# Side-chain swaps in a nanobody against bleomycin resistance protein

Target, bleomycin resistance protein: MERKSHLLKGIPVLASLNIKKTVDFYQTKLGFNRLGYLDDNYAVIARDNFVVHFWKCNDKIHPENTSCYVDVEDIDTLYKELKTFGVIHPNGTLKNHPYGMREFAILDLDGNLIKFGQEIEN

Starting nanobody, numbered sequentially along the chain: QVQLVESGGGLVQAGGSLRLSCAASGSTSSINSMGWYRQAPGKQRDFLAVIYRDGSTYYADSVKGRFTISRDNAKNTAYLQMNSLKVEDTAVYYCAAIINPLYIDLYWGQGTQVTVSS

Co-folded model of the target and the binder:
């Protein structure tokens, strides 16, 4: 019997200048309260269904040029939550876009860009 | 399938100590690491400590130096020794077992209440 391969999910791998500080930031500011693999050079953390990895880098060019996009349910509630921690990207406040998405963005402590989006109904 | 049962919670005076236990049963050979989390009323569940199969450990800053995680592989049990307890340590404490740490595929216990009085 011939087997078929399947891609299951994508997991972004972002860059970190200090793994411990990145984990603390994501836990306290972004609510990433589930912790998987962890050592001084690599971390795996999650919030809800979203899992993210971090590799330890030695140059800020890496996190400053790395980004990911996260599909969100109830983006308005998430925005209000994250706004209270002061992490919203100054040019990435919550708004509707002509391609049918409502979006905002944050920068983490090292400059990784995380974009959040929700499909606009009708 | 893995089942986790926490024990050792209770009422303790500030400055005191408690030792929590988490007994794992079922497919315990698949467990990569065991950890402790807590949830205070109205708060998110917060990470506290994790111990990996090789014995290495990691602690949240809020409990580093006061809490110690350990495990007894023969009994499939993880422990959390909590010293110098503060009122803000009051919470339900949860044990977690991680099977695949790259996807954070984990099992939770039912929780044990810890109450620290002043």
């Amino acid at each position: 019997m011939e087997r078929k391969s399947h891609l299951l999910k994508g997991i972004p791998v972002l860059a970190s200048l200090n793994i411990k500080k990145t984990v603390d930031f994501y836990q306290t500011k972004l609510g990433f309260n589930r912790l998987g693999y962890l050592d001084d050079n690599y971390a795996v953390i999650a919030r809800d269904n979203f899992v993210v990895h971090f590799w330890k880098c030695n140059d800020k060019i890496h996190p400053e040029n790395t980004s990911c996009y996260v599909d969100v349910e109830d983006i308005d509630t998430l925005y209000k939550e994250l706004k209270t921690f002061g992490v919203i990207h100054p040019n990435g406040t919550l708004k509707n876009h002509p391609y049918g998405m409502r979006e905002f963005a944050i920068l983490d402590l090292d400059g990784n860009l995380i974009k959040f989006g929700q499909e606009i109904e009708n | 399938q893995v089942q986790l049962v926490e024990s050792g919670g209770g009422l303790v005076q500030a400055g005191g100590s408690l030792r929590l236990s988490c007994a794992a049963s079922g497919s315990t050979s698949s467990i990569n690491s065991m950890g402790w989390y807590r949830q205070a009323p109205g708060k998110q569940r917060d990470f506290l400590a994790v111990i990996y199969r090789d014995g290495s450990t990691y602690y949240a800053d809020s409990v580093k130096g006061r809490f110690t995680i350990s495990r007894d592989n023969a009994k499939n049990t993880a422990y959390l020794q909590m010293n110098s307890l503060k009122v803000e340590d009051t919470a339900v404490y949860y044990c977690a077992a991680i099977i695949n740490p790259l996807y954070i595929d984990l099992y939770w216990g039912q929780g044990t209440q810890v109450t620290v009085s002043s």

All structures and outcomes here are computed predictions, and none has been measured in the laboratory.

## Step 1. Ser33Gly

Binder Ser33, in CDR1, has no steady contact with the target and is swapped for glycine. Predicted affinity after Ser33Gly is improved, and the variant becomes the parent for the next step.

Gly33 has no steady contact either, but binder Tyr52 now meets target Tyr37, and binder Ile104 reaches target Val51. The benefit is probably indirect, with neighboring loops settling differently once the side chain is gone.

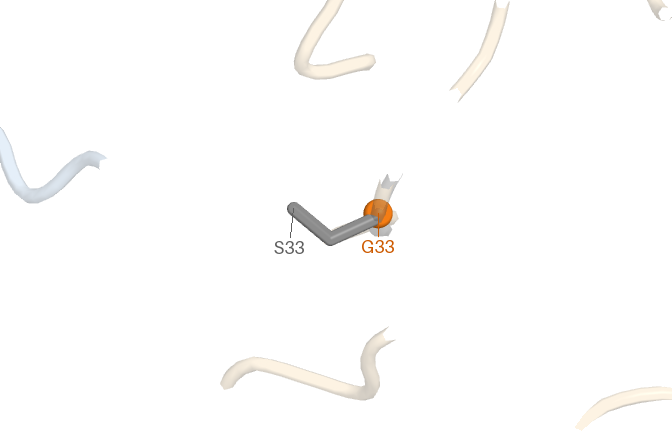
Ser33Gly, with the old side chain in gray and the new residue in orange; target residues, otherwise blue, are too distant to be drawn. Here and below, any dashes link polar atoms that lie close in one sampled model; the discussion ignores those that don't recur across predictions.

## Step 2. Tyr58Phe and Tyr103Phe

Binder Tyr58, in CDR2, lies against target Lys20, Leu35 and Leu38, while Tyr103, in CDR3, touches target Ile11. For the variant lacking both hydroxyls, we expect binding about on par with the parent's, and the parent is kept.

Phe58 retains target Lys20 and Leu38 but not Leu35, and Phe103 still meets Ile11. Neither hydroxyl appears to contribute much.

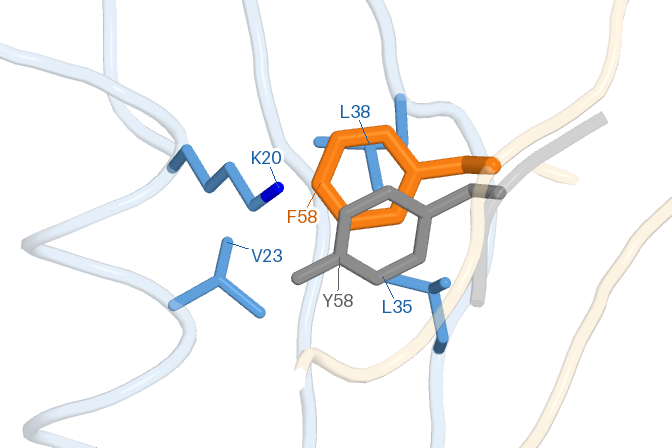
Tyr58Phe beside target Lys20, Val23, Leu35 and Leu38.

## Step 3. Tyr58Leu and Leu106Met

Leucine replaces the binder ring that covers target Lys20, Leu35 and Leu38. Methionine replaces CDR3 Leu106, which rests on target Arg34. The pair amounts to a large downgrade in predicted binding and is dropped.

The variant has no reliable placement on the target, so its contacts cannot be read. A branched leucine may fit poorly where a flat ring lay, but this step does not separate the swaps.

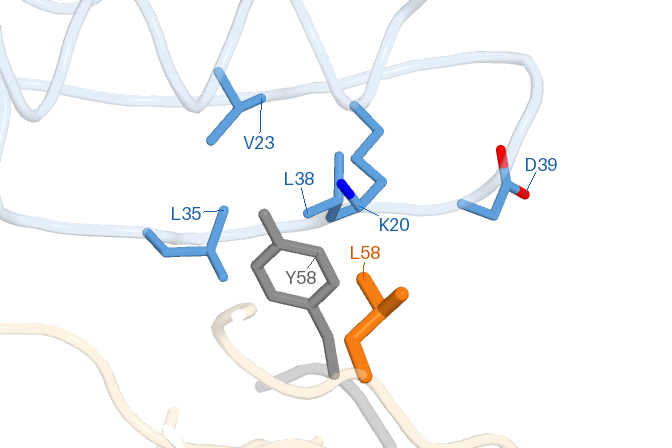
Tyr58Leu with target Lys20, Val23, Leu35, Leu38 and Asp39.

## Step 4. Tyr58Leu and Leu106Val

The binder is again altered by Tyr58Leu, now with a shorter valine replacing the Leu106 that touches target Arg34. Its modelled grip is greatly loosened, and the parent stands.

No dependable bound arrangement emerges. Suspicion falls on the shared Leu58, although both variants also change position 106.

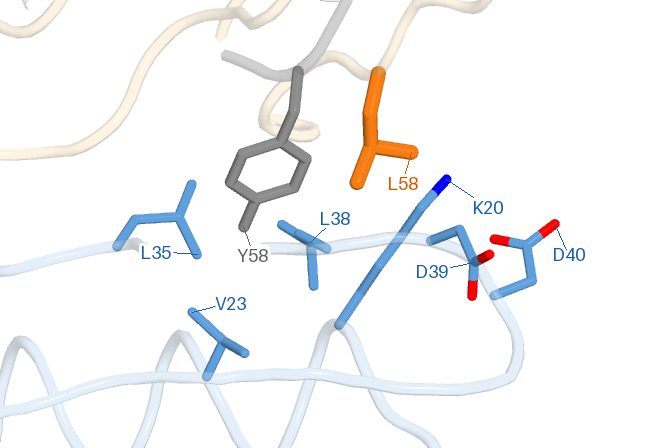
Tyr58Leu near target Lys20, Val23, Leu35, Leu38, Asp39 and Asp40.

## Step 5. Ile98Tyr and Leu102Val

In the binder's CDR3, Ile98 only grazes target Leu35 and Gly36, while Leu102 leans on target His53 and hydrogen-bonds to it through its own backbone. With tyrosine and valine in their places, predicted binding goes down sharply, and neither swap is kept.

The complex is too uncertain to interpret. A bulky tyrosine at 98 may crowd the interface or distort the loop, though a contribution from Val102 is not excluded.

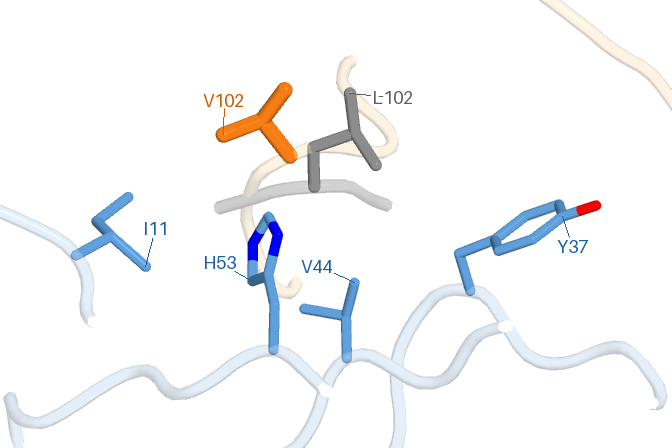
Leu102Val with target Ile11, Tyr37, Val44 and His53.

## Step 6. Tyr52Gln and Tyr58Leu

Binder Tyr52, in CDR2, lies along target Gly36, Tyr37 and Leu38 and hydrogen-bonds to the backbone of Gly36 and Leu38. Binder Tyr58 covers target Lys20, Leu35 and Leu38. Given glutamine and leucine at these positions, the nanobody is predicted to bind far worse, so the parent remains.

No trustworthy contacts are available. Glutamine can form hydrogen bonds but lacks the ring's broad face, which may matter; with Leu58 also present, its own effect is unknown.

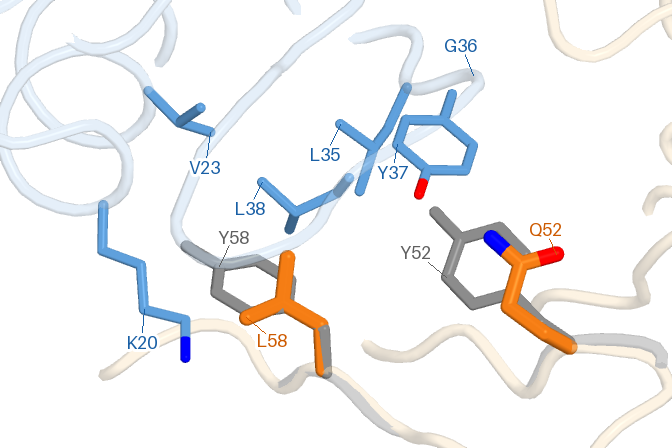
Tyr58Leu and Tyr52Gln laid onto the parent's pose, with target Lys20, Val23 and Leu35 through Leu38.

## Step 7. Tyr58Gly and Leu102Val

One swap removes the binder side chain over target Lys20, Leu35 and Leu38, and the other shortens the one against target His53. Predicted affinity after both is essentially unchanged, and the parent is retained.

Gly58 scarcely reaches target Leu38, and Val102 keeps only the backbone bond to His53. Binder Pro101 loses its packing and backbone bond with target Tyr37, while binder Val50 gains contact with target Leu35, perhaps in compensation. The ring at 58 is dispensable here, so any harm from leucine more plausibly reflects its shape. The tolerance of Val102 also points toward Ile98Tyr in step 5.

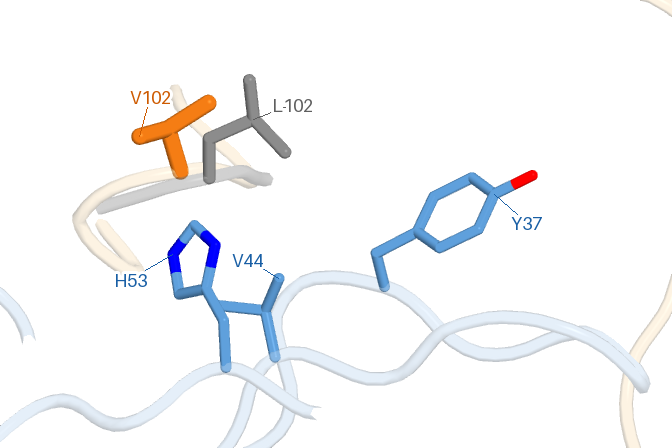
Leu102Val beside target Tyr37, Val44 and His53.

## Step 8. Tyr103Gly and Ile104Phe

Binder Tyr103 touches target Ile11. Its CDR3 neighbor Ile104 sits in a largely nonpolar patch of the target's strands, formed by Arg34, Leu35, Gly36, Val44, Ile45, Ala46 and Val51. Glycine at 103 with phenylalanine at 104 is roughly neutral for predicted binding and is not adopted.

The binder shifts, with Phe104 covering the same patch except Val51 and Gly103 brushing target Val44. Binder Asn32 gains contact with target Tyr37 and a bond to the Leu38 backbone, and binder Asp54 forms a salt bridge with target Lys20. These gains may offset the losses: binder Tyr37 no longer bonds to target Leu35, and binder Tyr52 gives up its packing with target Tyr37 and its bond to Leu38.

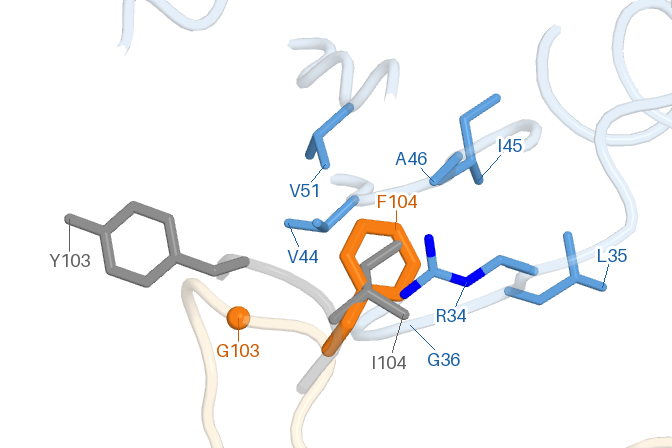
Ile104Phe and Tyr103Gly with target Arg34 through Gly36, Val44 through Ala46, and Val51.

## Step 9. Ile104Tyr

Tyrosine alone replaces binder Ile104 in the patch around target Val44, Ala46 and Val51. For this variant we expect binding far weaker than the parent's, and it is set aside.

The prediction yields no convincing complex. Burying a hydroxyl among nonpolar groups is probably costly, and a ring at 104 may also need the freedom that Gly103 offers in step 8.

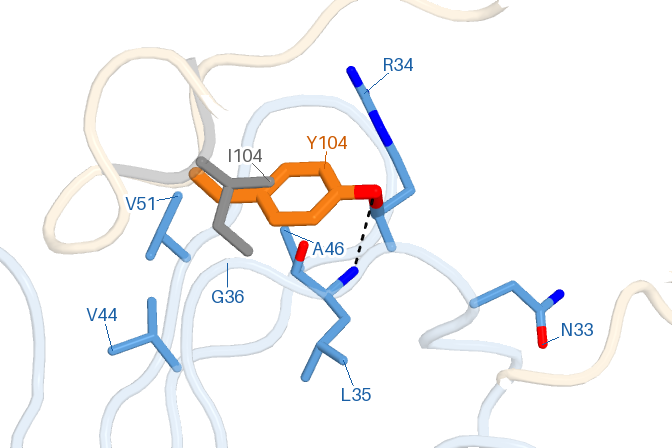
Ile104Tyr among target Asn33 through Gly36, Val44, Ala46 and Val51.

## Step 10. Tyr58Phe and Tyr103Val

The binder is altered by Tyr58Phe, over target Lys20, Leu35 and Leu38, and by Tyr103Val, next to target Ile11. Its computed grip stays about as it was, and the parent is unchanged.

Phe58 again holds target Lys20 and Leu38, and Val103 still reaches Ile11. Position 103 does not seem to need an aromatic ring.

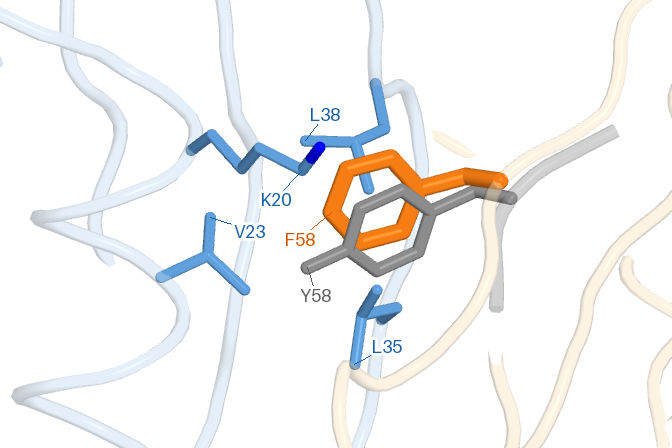
Tyr58Phe with target Lys20, Val23, Leu35 and Leu38.

## Step 11. Val50Thr and Tyr52Asp

In the binder's CDR2, Val50 lightly contacts target Leu35, and Tyr52 packs and hydrogen-bonds along target Gly36 to Leu38. With the more polar threonine and aspartate, predicted binding goes down steeply, and both are discarded.

The binder's position is unresolved. Aspartate would put a short, charged group where a ring covered the strand, which is a plausible cost, but the share due to Thr50 is unknown.

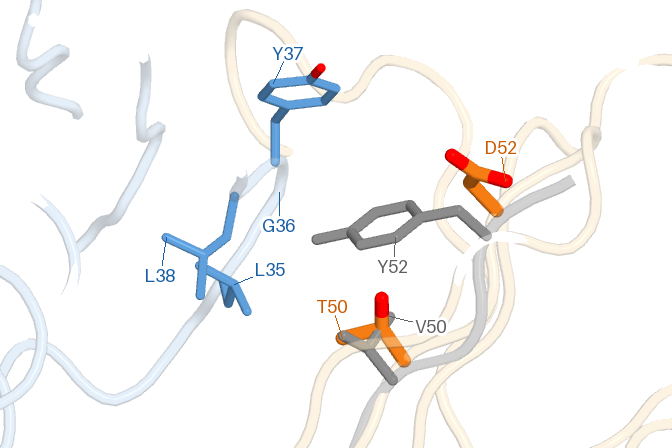
Tyr52Asp and Val50Thr with target Leu35, Gly36, Tyr37 and Leu38.

## Step 12. Tyr52Leu

Binder Tyr52, on target Gly36 to Leu38, is now swapped by itself. Given leucine here, the nanobody is expected to bind much worse, and tyrosine stays.

There is no reliable pose, but the single swap shows that this position matters. Nonpolar character appears insufficient, and the strand may call for the reach and flat face of a ring.

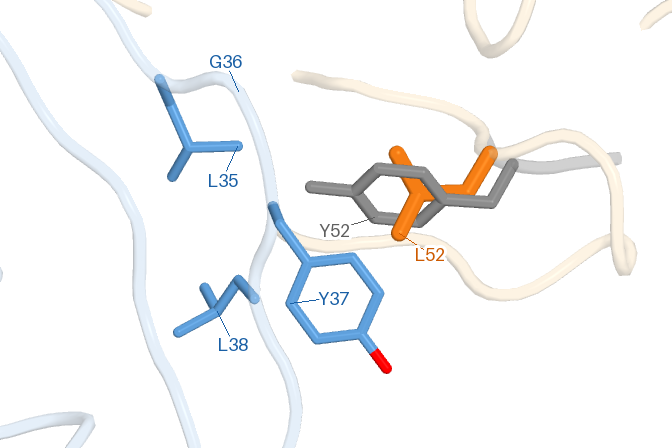
Tyr52Leu beside target Leu35, Gly36, Tyr37 and Leu38.

## Step 13. Tyr52Phe and Tyr58Phe

Two binder tyrosines lose their hydroxyls: Tyr52, which bonds to the target backbone at Gly36 and Leu38, and Tyr58, which covers target Lys20, Leu35 and Leu38. Predicted affinity afterward is about unchanged, and the parent is kept.

Phe52 lacks those bonds but lies against target Leu35, Tyr37 and Leu38, while Phe58 adds target Val23. Binder Phe47 gains target Gln27, and binder Pro101 loses its backbone bond to target Tyr37. Together with step 12, this suggests that the ring at 52 matters more than its hydroxyl.

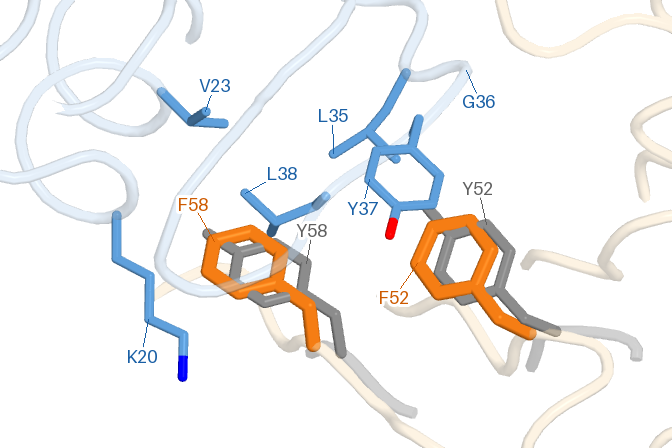
Tyr58Phe and Tyr52Phe with target Lys20, Val23 and Leu35 through Leu38.

## Step 14. Leu102Ile and Ile104Val

Binder Leu102, against target His53, becomes its isomer isoleucine, and binder Ile104, in the nonpolar patch, is shortened by one carbon. The pair is an upgrade to predicted binding and forms the new parent.

Ile102 keeps both the packing and the backbone bond with His53. Val104 holds the patch except target Val51, and binder framework residue Phe47 gains target Gln27. These small differences do not clearly explain the gain, and neither swap can be credited alone.

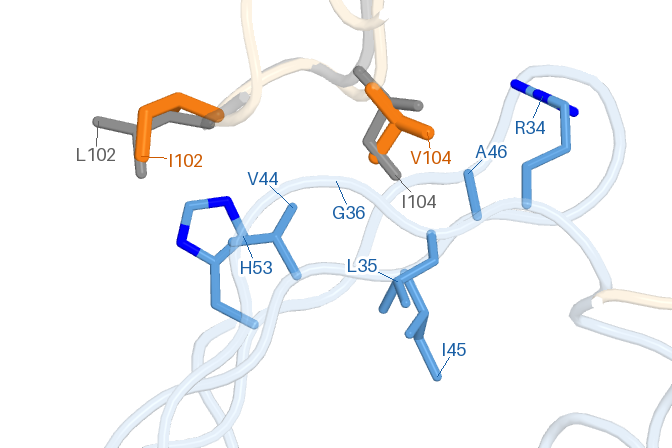
Ile104Val and Leu102Ile with target Arg34 through Gly36, Val44 through Ala46, and His53.

## Step 15. Tyr103Leu and Leu106Met

Leucine replaces binder Tyr103, on target Ile11, and methionine replaces binder Leu106, on target Arg34. We expect this variant to bind more strongly than the parent, and both swaps are carried forward.

Leu103 only skims target Ile11 and Val51, while Met106 stays on Arg34. Binder Val104 gains target Val51 and loses Leu35; binder Tyr52 and Ile102 stop packing against target Tyr37 and His53, respectively. CDR3 may sit more comfortably, although the contacts give no clear cause. Methionine's acceptance here adds to the suspicion of Leu58 in step 3.

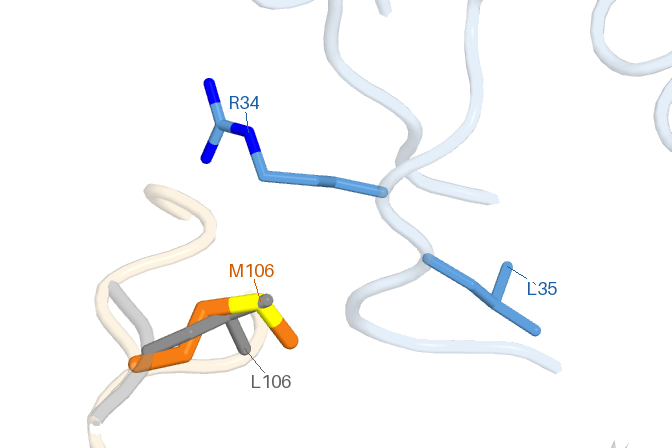
Leu106Met beside target Arg34 and Leu35.

## Step 16. Tyr58Glu and Pro101Val

Binder Tyr58 now covers target Lys20, Val23, Leu35 and Leu38. Pro101, in CDR3, rests on target Gly36 and Tyr37 and shares a backbone hydrogen bond with the latter. With glutamate and valine substituted, the binder's modelled grip is greatly loosened, and the parent stands.

Glu58 forms a salt bridge with target Lys20 and touches Leu38 and Asp39, but it leaves Val23 and Leu35 and approaches the like-charged Asp40. Val101 preserves proline's contacts. Elsewhere, binder Tyr37, Phe47 and Tyr52 lose their packing with target Arg34, Gln27 and Leu38, respectively, though binder Tyr52 and Ile102 regain target Tyr37 and His53. Repulsion and lost nonpolar contact may outweigh the salt bridge, and losing proline's rigidity could also contribute.

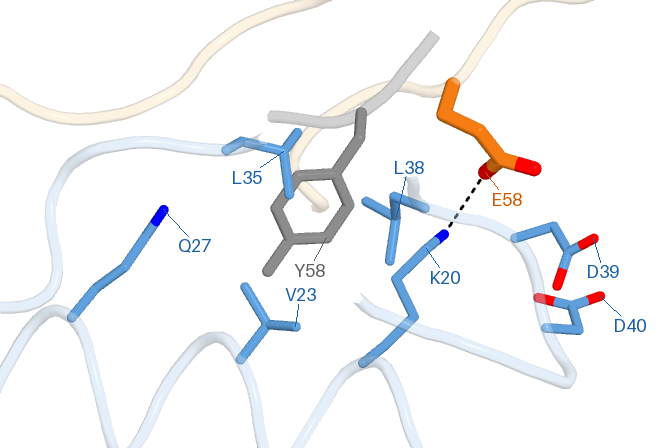
Tyr58Glu among target Lys20, Val23, Gln27, Leu35, Leu38, Asp39 and Asp40.

## Step 17. Val104Asp

Binder Val104 contacts target Arg34, Gly36, Val44, Ala46 and Val51, and its backbone hydrogen-bonds to Arg34. With aspartate here, predicted binding goes down markedly, and valine is retained.

Asp104 makes a salt bridge with target Arg34 but packs against only Ala46 and Val51. The ion pair probably cannot repay the cost of stripping water from a carboxylate in a nonpolar site.

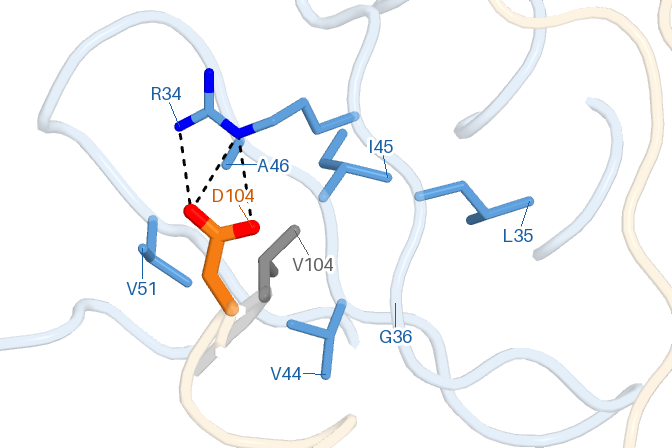
Val104Asp with target Arg34 through Gly36, Val44 through Ala46, and Val51.

## Step 18. Ile102Glu and Val104Phe

Binder Ile102 bonds through its backbone to target His53, and binder Val104 occupies the nonpolar patch. Given glutamate and phenylalanine, the nanobody is predicted to bind far worse, and the parent is kept.

No credible placement is found. Phe104 is tolerated in step 8 alongside Gly103 and a shifted pose, so it may lack room here. The new charge at 102 could equally be responsible.

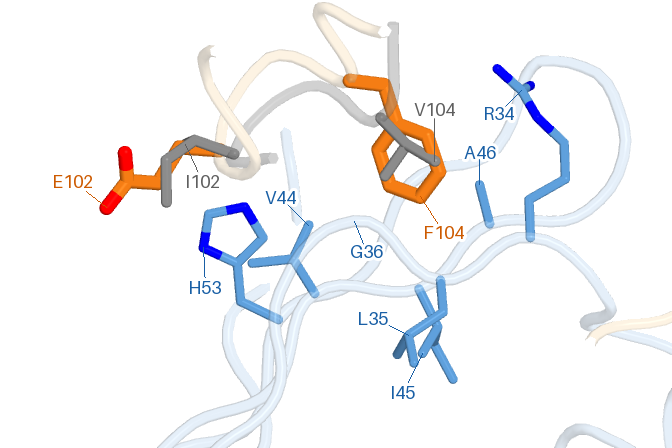
Val104Phe and Ile102Glu with target Arg34 through Gly36, Val44 through Ala46, and His53.

## The final design and what the target favors

The best design comes from step 15 and carries Ser33Gly, Leu102Ile, Tyr103Leu, Ile104Val and Leu106Met. Its interface is confidently modelled, and it is predicted to bind far better than the starting nanobody.

Final sequence: QVQLVESGGGLVQAGGSLRLSCAASGSTSSINGMGWYRQAPGKQRDFLAVIYRDGSTYYADSVKGRFTISRDNAKNTAYLQMNSLKVEDTAVYYCAAIINPILVDMYWGQGTQVTVSS

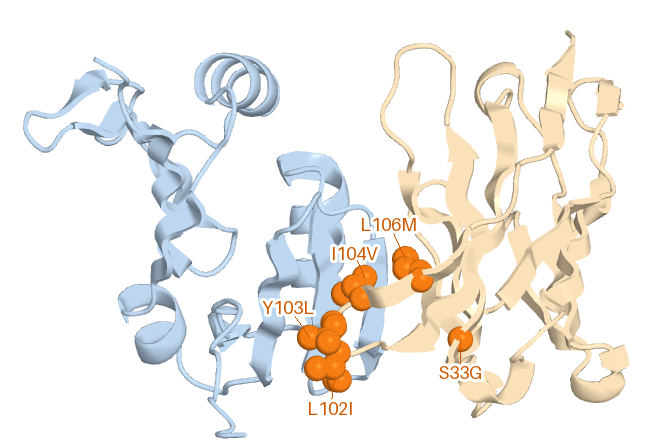
The whole final complex, with the target in pale blue, the binder in pale orange and the side chains that differ from the start as orange spheres.

The predictions favor a binder that covers the target strand from Arg34 to Leu38, and the nonpolar patch beside it, with close packing and backbone hydrogen bonds. Binder positions 52 and 104 carry this most clearly. Position 52 favors an aromatic ring, either tyrosine or phenylalanine, and 104 a compact aliphatic residue such as valine or isoleucine. Around them, binder Pro101 and Ile102 make backbone bonds to target Tyr37 and His53. Binder Met106 joins framework Tyr37 and Trp108 against target Arg34.

Glycine is favored over serine at binder position 33, despite making no steady contact. Position 103 accepts varied uncharged residues, and 58 tolerates phenylalanine or glycine in place of tyrosine in the pairs tried.

The predictions argue against leucine at binder position 52 and against tyrosine or aspartate at 104. Less directly, because these come in pairs, they disfavor glutamine or aspartate at 52, leucine or glutamate at 58, tyrosine at 98 and glutamate at 102. They also disfavor trading nonpolar packing for a salt bridge to target Lys20 or Arg34.